Target, Spore coat protein U domain-containing protein from Alphaproteobacteria: MRKYLLPIIAGAMAIGSTSAFALQASDNFQARITIQTSCIVTADDLDFGNVGVIVGGEAASANVDVNCSAGTAYTLSFDSASIVTSYNSSMVNGGSSVDYSAAISGGGGTGPATFTINGVLPNQVTPAAGIYTDNQTVYVNY

Starting nanobody, numbered sequentially along the chain: EVQLVESGGGVVQPGGSLRLSCVASRILVRDYPMAWYRQTPGNQRDWLATIFPKGDTLYADSVKGRFTVSRDNAKNTVYLQMNSLRPEDTALYYCRDIRDGYWGQGTLVTVSS

Predicted starting complex, target first:
Amino acid sequence: MRKYLLPIIAGAMAIGSTSAFALQASDNFQARITIQTSCIVTADDLDFGNVGVIVGGEAASANVDVNCSAGTAYTLSFDSASIVTSYNSSMVNGGSSVDYSAAISGGGGTGPATFTINGVLPNQVTPAAGIYTDNQTVYVNY
Amino acid sequence: EVQLVESGGGVVQPGGSLRLSCVASRILVRDYPMAWYRQTPGNQRDWLATIFPKGDTLYADSVKGRFTVSRDNAKNTVYLQMNSLRPEDTALYYCRDIRDGYWGQGTLVTVSS
Repeated sequence: MRKYLLPIIAGAMAIGSTSAFALQASDNFQARITIQTSCIVTADDLDFGNVGVIVGGEAASANVDVNCSAGTAYTLSFDSASIVTSYNSSMVNGGSSVDYSAAISGGGGTGPATFTINGVLPNQVTPAAGIYTDNQTVYVNY
Repeated sequence: EVQLVESGGGVVQPGGSLRLSCVASRILVRDYPMAWYRQTPGNQRDWLATIFPKGDTLYADSVKGRFTVSRDNAKNTVYLQMNSLRPEDTALYYCRDIRDGYWGQGTLVTVSS
């Protein structure tokens, strides 16, 4: 909004006038932001810790923290096609392996939430001592 | 003194169904991973299924699709629904609190024609 203020030049009113004048020009601007639909996911490692002889049923848990933009509905999965919520796999060390199963607790949400990946070792022959690993991905689908 | 008491075992024909119960005292089944195992004479206990505090479940391959673990938190009870039973499912069935390692005394399931 642009306005011209003319100063009042009136000699007869100079002493009795309480008018304050400023010469000014103005323009408007818009502050804007675009918030995109987005999610952040952070997963802890699924760590069975130190295990001696595997007798079956050894369990571990990992947290999965999800934070999405407001109103964004989401689901969790182990695959990019958003279908798999449990799997069987093996942690490996060279030519040796340890079998395990994993599942996600809960199906999804719309706000900040912590979910759990749970794992179990089935009955199996215990391999040689060492550190066994398996790389996996958890997806937040929105 | 955690106590786990299994029940519901019995004699059933092949293809039949049974539902086992595990009633817990001095722990809440909603707070711990609770599991079912079975044992045949001369063998180690075999892990079958676990239900986790948030209700998700994992199964051994030998029983996946035939057995279902569940629980009723109000009754402090864990269940094992066993369908399509086979003679090789004949065993003593145990409930376990995984965190503290407590065992029940077992309930016998016999599958015979």

The structures and binding effects described here, however plausible, are computed predictions rather than measurements.

## Round 1

What does the binder make of Phe52→Gln + Ile98→Leu, in its CDR2 and CDR3 loops?

Result: It ranks worse than the starting design, with no reliable binding pose. Phe52 rests against target Asn118 and Val120, whereas Ile98 only grazes the target. Trading the ring for a polar amide may cost nonpolar packing, though neither substitution is tested alone.

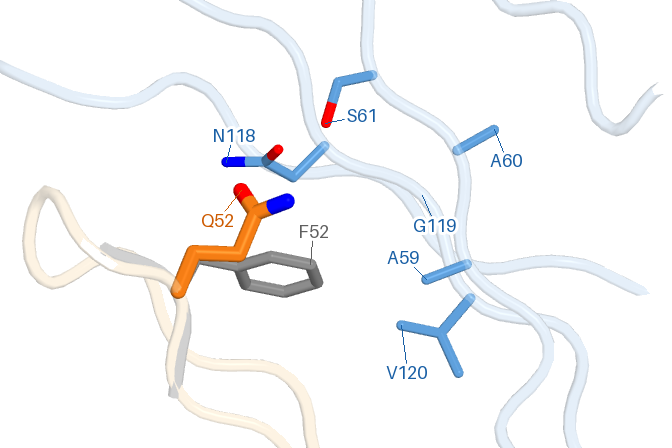
Phe52→Gln overlaid on the earlier pose, with the old side chain gray, the new one orange, and target residues, including Asn118 and Val120, blue. Only one of the repeated predictions is pictured each time, with dashes for its possible hydrogen bonds; the discussion ignores those that don't recur across predictions.

## Round 2

How does Pro33→Asn + Leu58→Ala, in CDR1 and CDR2, fare?

Result: The pair is predicted to weaken binding greatly, leaving the pose uncertain. Pro33 has no steady contact, but Leu58 lies across target strand residues Ser101, Ala102, Ala103, Gly119 and Val120. Alanine is probably too short to cover this patch.

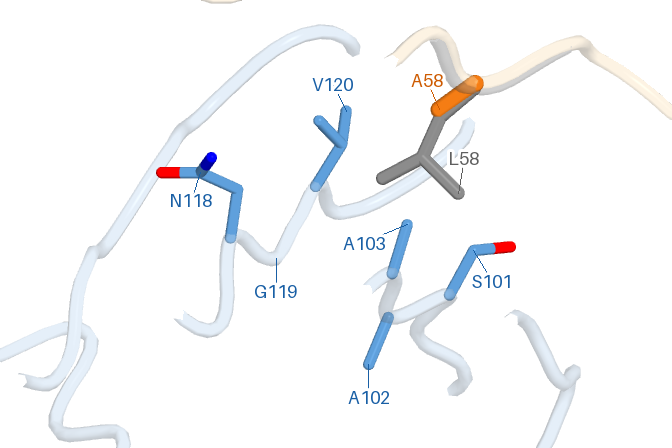
Leu58→Ala overlaid on the earlier pose, near target Ala102 and Val120.

## Round 3

What about Leu58→Thr + Ile98→Tyr?

Result: This ranks far worse, and the binder cannot be placed reliably. Threonine is shorter and more polar than leucine, which may suit the target's alanines and valine poorly. The bulky tyrosine could also contribute.

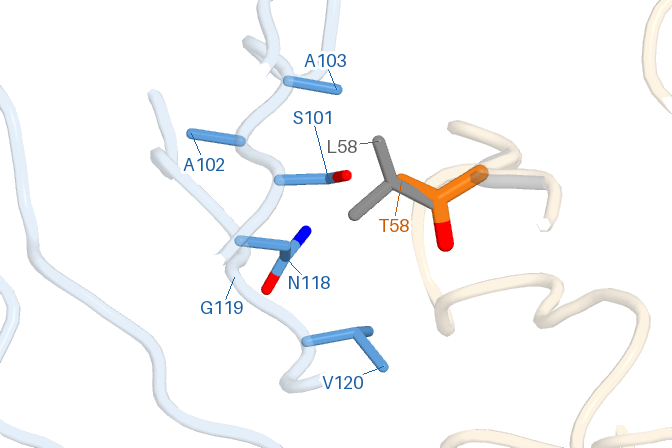
Leu58→Thr overlaid on the earlier pose, near target Ala103 and Val120.

## Round 4

What happens with the charged pair Leu58→Glu + Ile98→Arg?

Result: It is expected to hurt badly, and no dependable pose emerges. Burying a charge is costly, so glutamate is a plausible mismatch for the largely nonpolar patch under Leu58. Arginine's share is unknown.

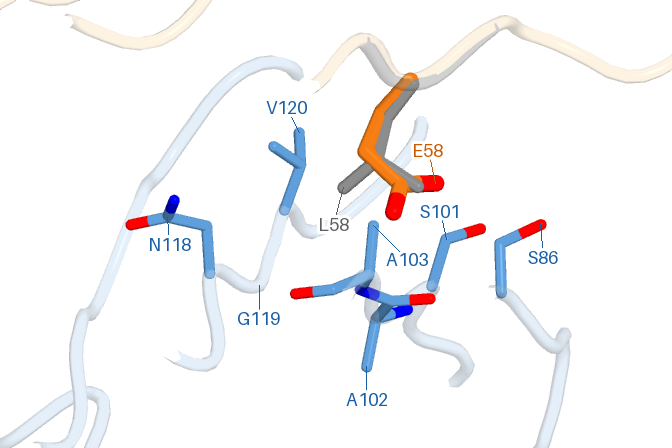
Leu58→Glu overlaid on the earlier pose, near target Ser101, Ala102 and Val120.

## Round 5

Does Lys54→Tyr + Thr57→Ile, both in CDR2, change the ranking?

Result: It ranks about the same, so the starting design stays. Tyr54 keeps lysine's contact with target Ser105 but loses its hydrogen bonds to Thr116 and the Thr114 backbone. Ile57 gives up a faint touch on target Ala103. Those bonds appear dispensable here.

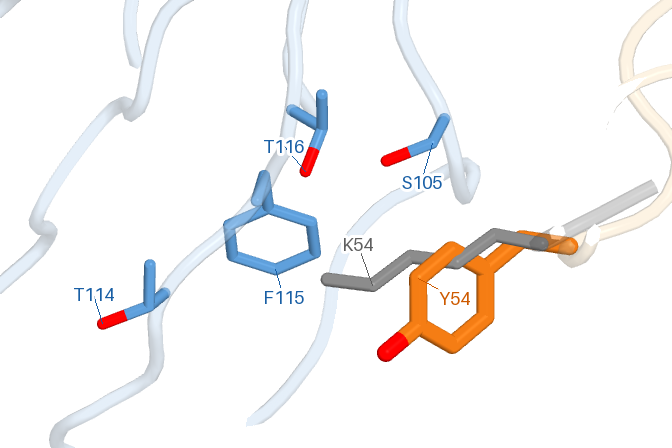
Lys54→Tyr beside target Ser105, Thr114 and Thr116.

## Round 6

Where does Lys54→Ser + Leu58→Tyr land?

Result: It is far inferior by the score, with no trustworthy pose. Since lysine's hydrogen bonds seem dispensable, suspicion falls on Tyr58, whose hydroxyl may be hard to accommodate against the target's strands.

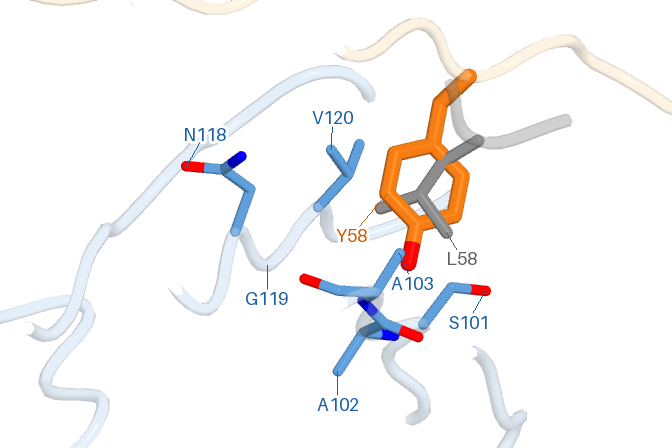
Leu58→Tyr beside target Ser101, Ala103 and Val120.

## Round 7

What follows from Lys54→Trp + Arg96→Asn, in CDR2 and CDR3?

Result: Binding is predicted to weaken sharply, and the pose is unresolved. Tryptophan may crowd the space by target Ser105 and Thr116, or Arg96 may matter more than its light touch on target Gly56 suggests. The contacts do not settle it.

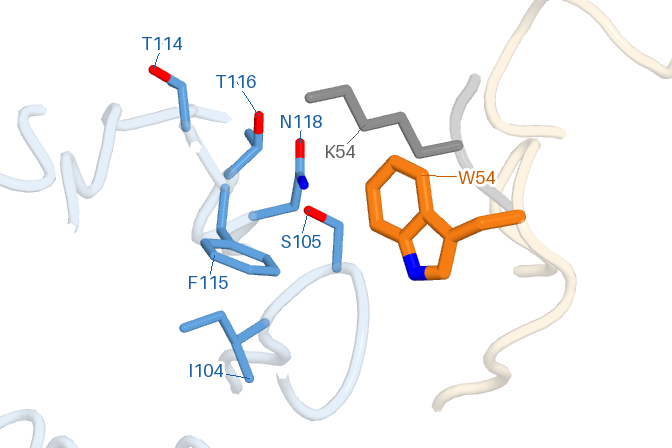
Lys54→Trp beside target Ser105, Thr116 and Asn118.

## Round 8

How does the binder respond to Phe52→Pro + Leu58→Thr?

Result: It ranks far worse and has no reliable placement. Both original side chains touch target Val120, so this probably strips neighboring parts of one nonpolar surface. Proline may also distort CDR2.

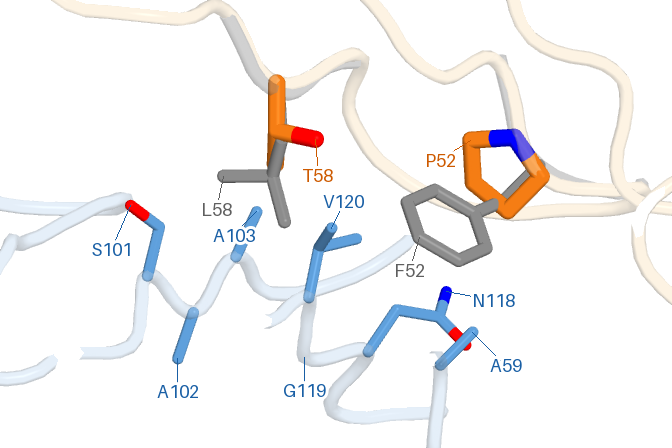
Phe52→Pro + Leu58→Thr overlaid on the earlier pose, near target Asn118 and Val120.

## Round 9

And Phe52→Met + Leu58→Ile, at the same positions?

Result: The pair is expected to hurt greatly, with the pose again uncertain. Both replacements are hydrophobic, so that property alone seems insufficient. Flexible methionine may not reproduce the ring's fit against target Asn118 and Val120.

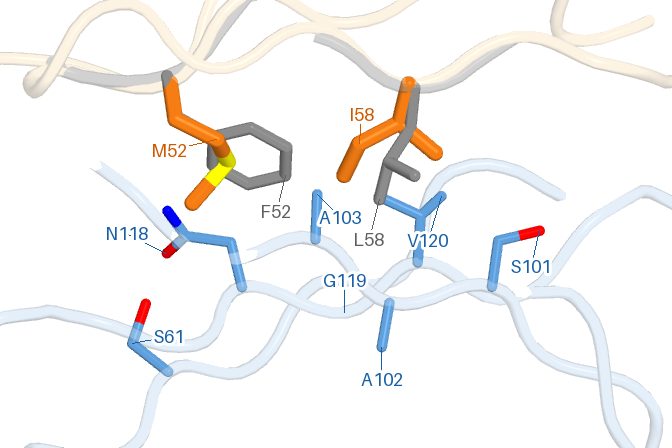
Phe52→Met + Leu58→Ile overlaid on the earlier pose, near target Ala102, Asn118 and Val120.

## Round 10

What does Tyr32→Arg + Leu58→Phe, in CDR1 and CDR2, do?

Result: It ranks better and becomes the best design so far. Binder position 32 has no steady contact before or after. Phe58 covers much the same patch as leucine, touching target Asn118 in place of Gly119.

Elsewhere, binder Pro33 and Phe52 gain contact with target Ala59, and binder Thr50 with target Val120. Hydrogen bonds from binder Arg45 and Asp61 to target Asn123 and Asn88, respectively, disappear, as does binder Asp56's contact with target Ile104. The added packing may outweigh these losses, though neither substitution can be credited alone.

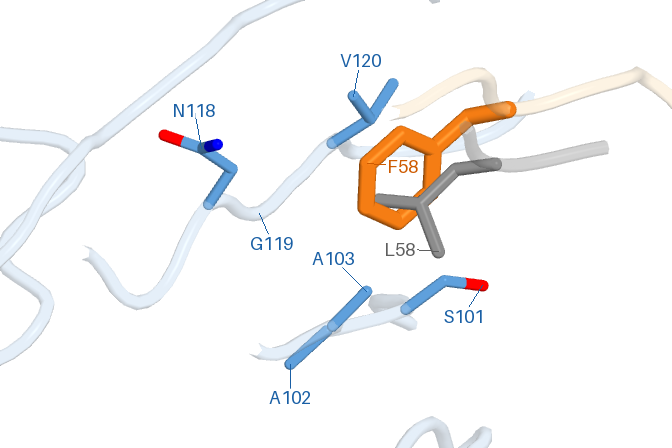
Leu58→Phe beside target Ala102, Asn118 and Val120.

## Round 11

Starting from that design, how does Lys54→Gly + Phe58→Ile compare?

Result: It is predicted to strengthen binding, and both substitutions are carried forward. Ile58 trades target Asn118 for Gly119, and binder Arg45 regains its backbone hydrogen bond to target Asn123. Gly54 gives up lysine's contacts with target Ser105 and Thr116. The binder also loses its Pro33 and Thr50 packing and a hydrogen bond from Asp56 to the target's Ser105 backbone.

The contacts do not readily explain the gain. Still, isoleucine's acceptance here points toward Met52 as the problem in round 9.

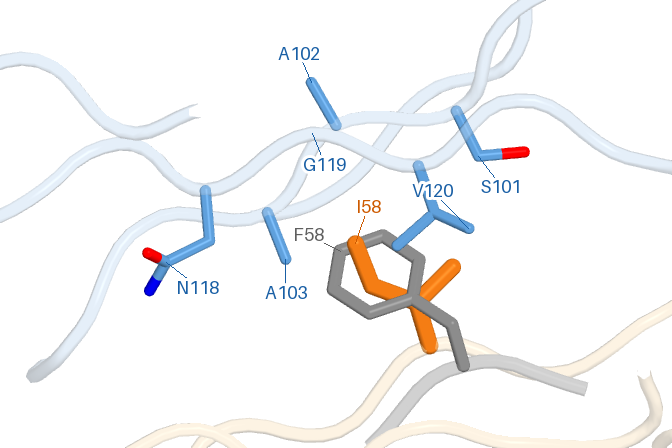
Phe58→Ile beside target Ala102, Gly119 and Val120.

## Round 12

What is the effect of Thr50→Ala + Phe52→Leu, both in CDR2?

Result: The variant is far inferior by the score to the best design so far, and lacks a dependable pose. Thr50 only brushes target Val120, while Phe52 sits against it and Asn118. Losing the flat ring is the likelier cause.

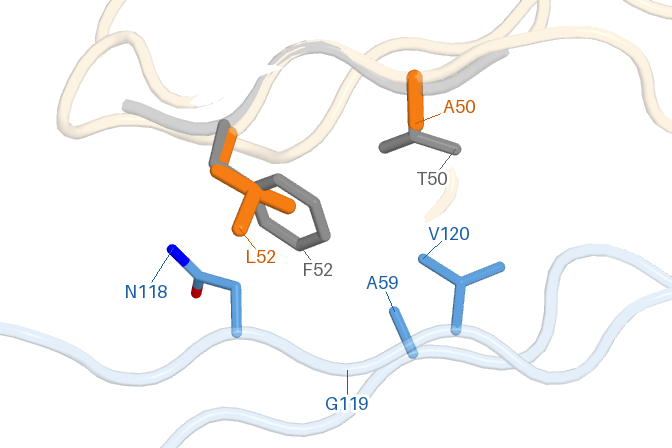
Thr50→Ala + Phe52→Leu overlaid on the earlier pose, near target Ala59, Asn118 and Val120.

## Round 13

How does Gly54→Glu + Asp56→Gly, also in CDR2, turn out?

Result: It is expected to help and becomes the best design so far. Binder Asp56 touches target Ser105 and hydrogen-bonds to Asn118, while its replacement only skims them. Glu54 takes over both roles and also reaches target Thr116. Binder Pro33 regains target Ala59, and binder Ile58 adds target Asn118. The longer acidic side chain may meet the asparagine's amide more comfortably from its new position.

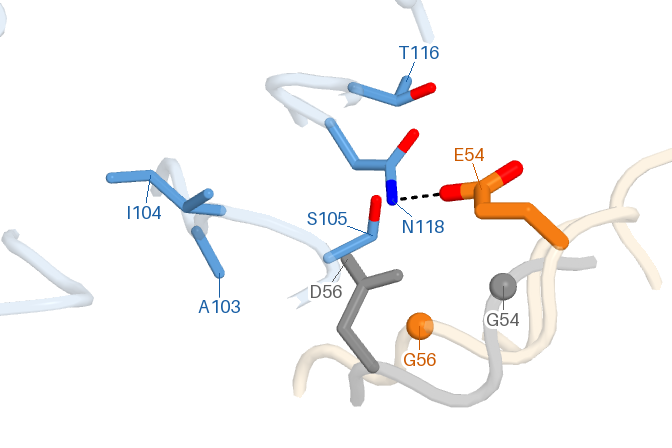
Gly54→Glu + Asp56→Gly beside target Ser105, Thr116 and Asn118.

## Round 14

What if the binder now takes Glu54→Gly + Ile58→Leu?

Result: It ranks worse. Leu58 touches the same target residues as isoleucine, but Gly54 loses target Ser105, Thr116 and the hydrogen bond to Asn118. Glycine may have been acceptable in round 11 because binder Asp56 still supplied that bond.

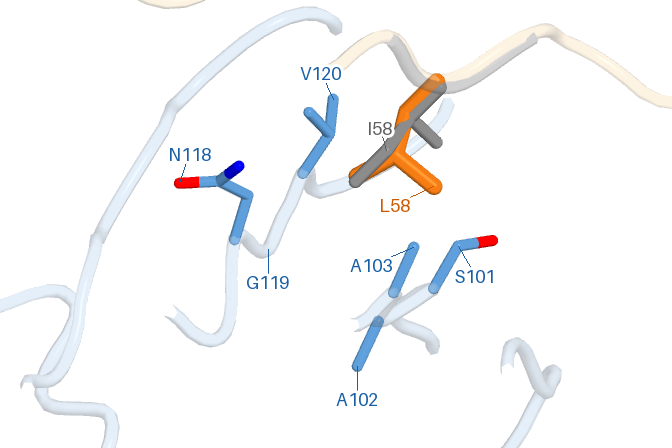
Ile58→Leu beside target Ala102, Asn118 and Val120.

## Round 15

Where does Phe52→Gln + Glu54→Gln rank?

Result: Far worse, with no reliable pose. The ring against target Ala59, Asn118 and Val120 goes, along with the carboxylate that bonds to Asn118. Disturbing neighboring contacts together may compound the cost.

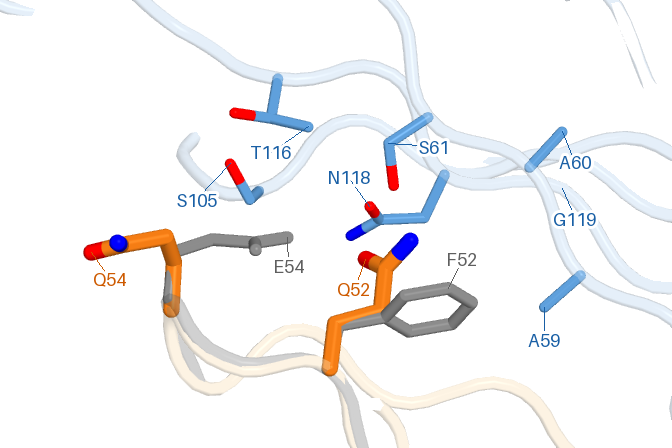
Phe52→Gln + Glu54→Gln overlaid on the earlier pose, near target Ala59, Thr116 and Asn118.

## Round 16

What comes of Glu54→Phe + Ile58→Ala?

Result: This is predicted to weaken binding greatly, and the placement is uncertain. Phenylalanine cannot replace glutamate's hydrogen bond to target Asn118, and alanine probably leaves the patch around target Ala102 and Val120 underfilled.

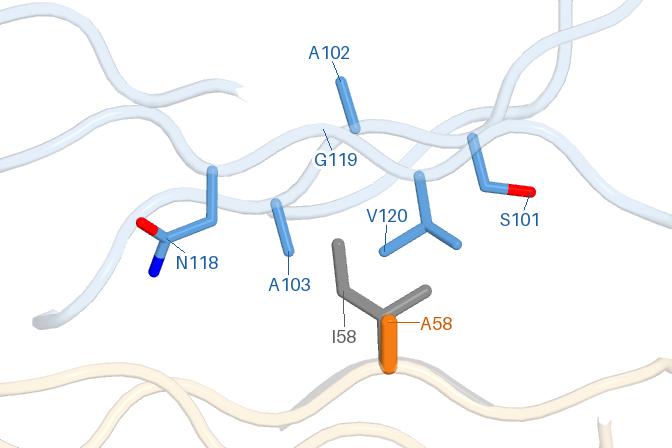
Ile58→Ala overlaid on the earlier pose, near target Ala102 and Val120.

## Round 17

How does Pro33→Ala + Glu54→Gln fare?

Result: It is far inferior by the score. Ala33 loses proline's contact with target Ala59. Gln54 merely grazes target Thr116, losing Ser105 and the hydrogen bond to Asn118. Glutamate's charge, proline's rigidity or both may matter.

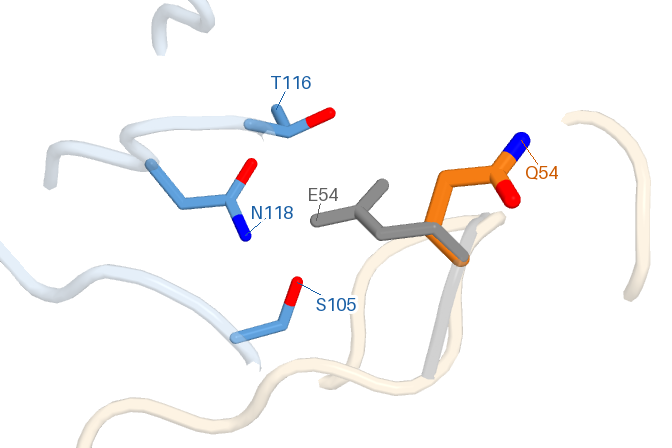
Glu54→Gln beside target Ser105, Thr116 and Asn118.

## What the predictions favor

The best design overall comes from round 13 and ranks far better than the start. It carries Tyr32→Arg + Lys54→Glu + Asp56→Gly + Leu58→Ile, and its interface is predicted with confidence.

Final nanobody: EVQLVESGGGVVQPGGSLRLSCVASRILVRDRPMAWYRQTPGNQRDWLATIFPEGGTIYADSVKGRFTVSRDNAKNTVYLQMNSLRPEDTALYYCRDIRDGYWGQGTLVTVSS

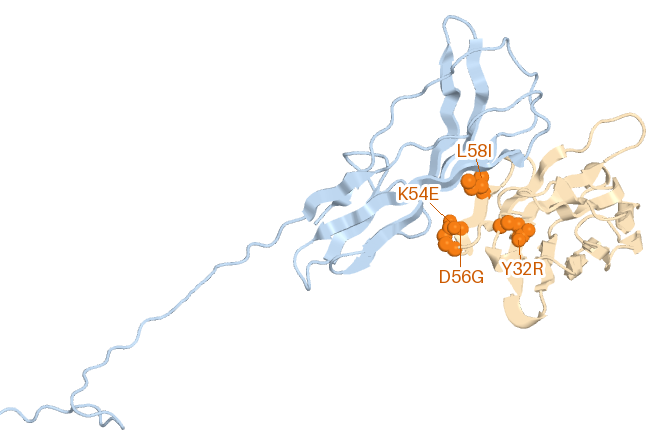
The whole final complex, with the target pale blue, the binder pale orange and side chains that differ from the start as orange spheres.

The predictions favor a CDR2 that lays hydrophobic side chains across the target's strands. Keep Phe52 against target Ala59, Asn118 and Val120, since every variant replacing it ranks worse. Give binder position 58 a substantial nonpolar side chain, such as isoleucine, leucine or phenylalanine, to cover target Ser101 through Ala103 and Val120. Beside these, place an acidic residue that hydrogen-bonds to target Asn118, preferably Glu54 paired with glycine at binder position 56.

Retain binder Pro33 against target Ala59. The framework contacts, untested by substitution, complete the modelled interface: Tyr37 and Trp47 meet target Gly56, the Arg45 and Trp47 backbones bond to target Asn123, and Asp61 bonds to target Asn88.

The predictions disfavor small, hydroxyl-bearing or acidic residues at binder position 58, and leaving target Asn118 without an acidic partner. Because all substitutions come in pairs, these preferences for individual positions remain inferences.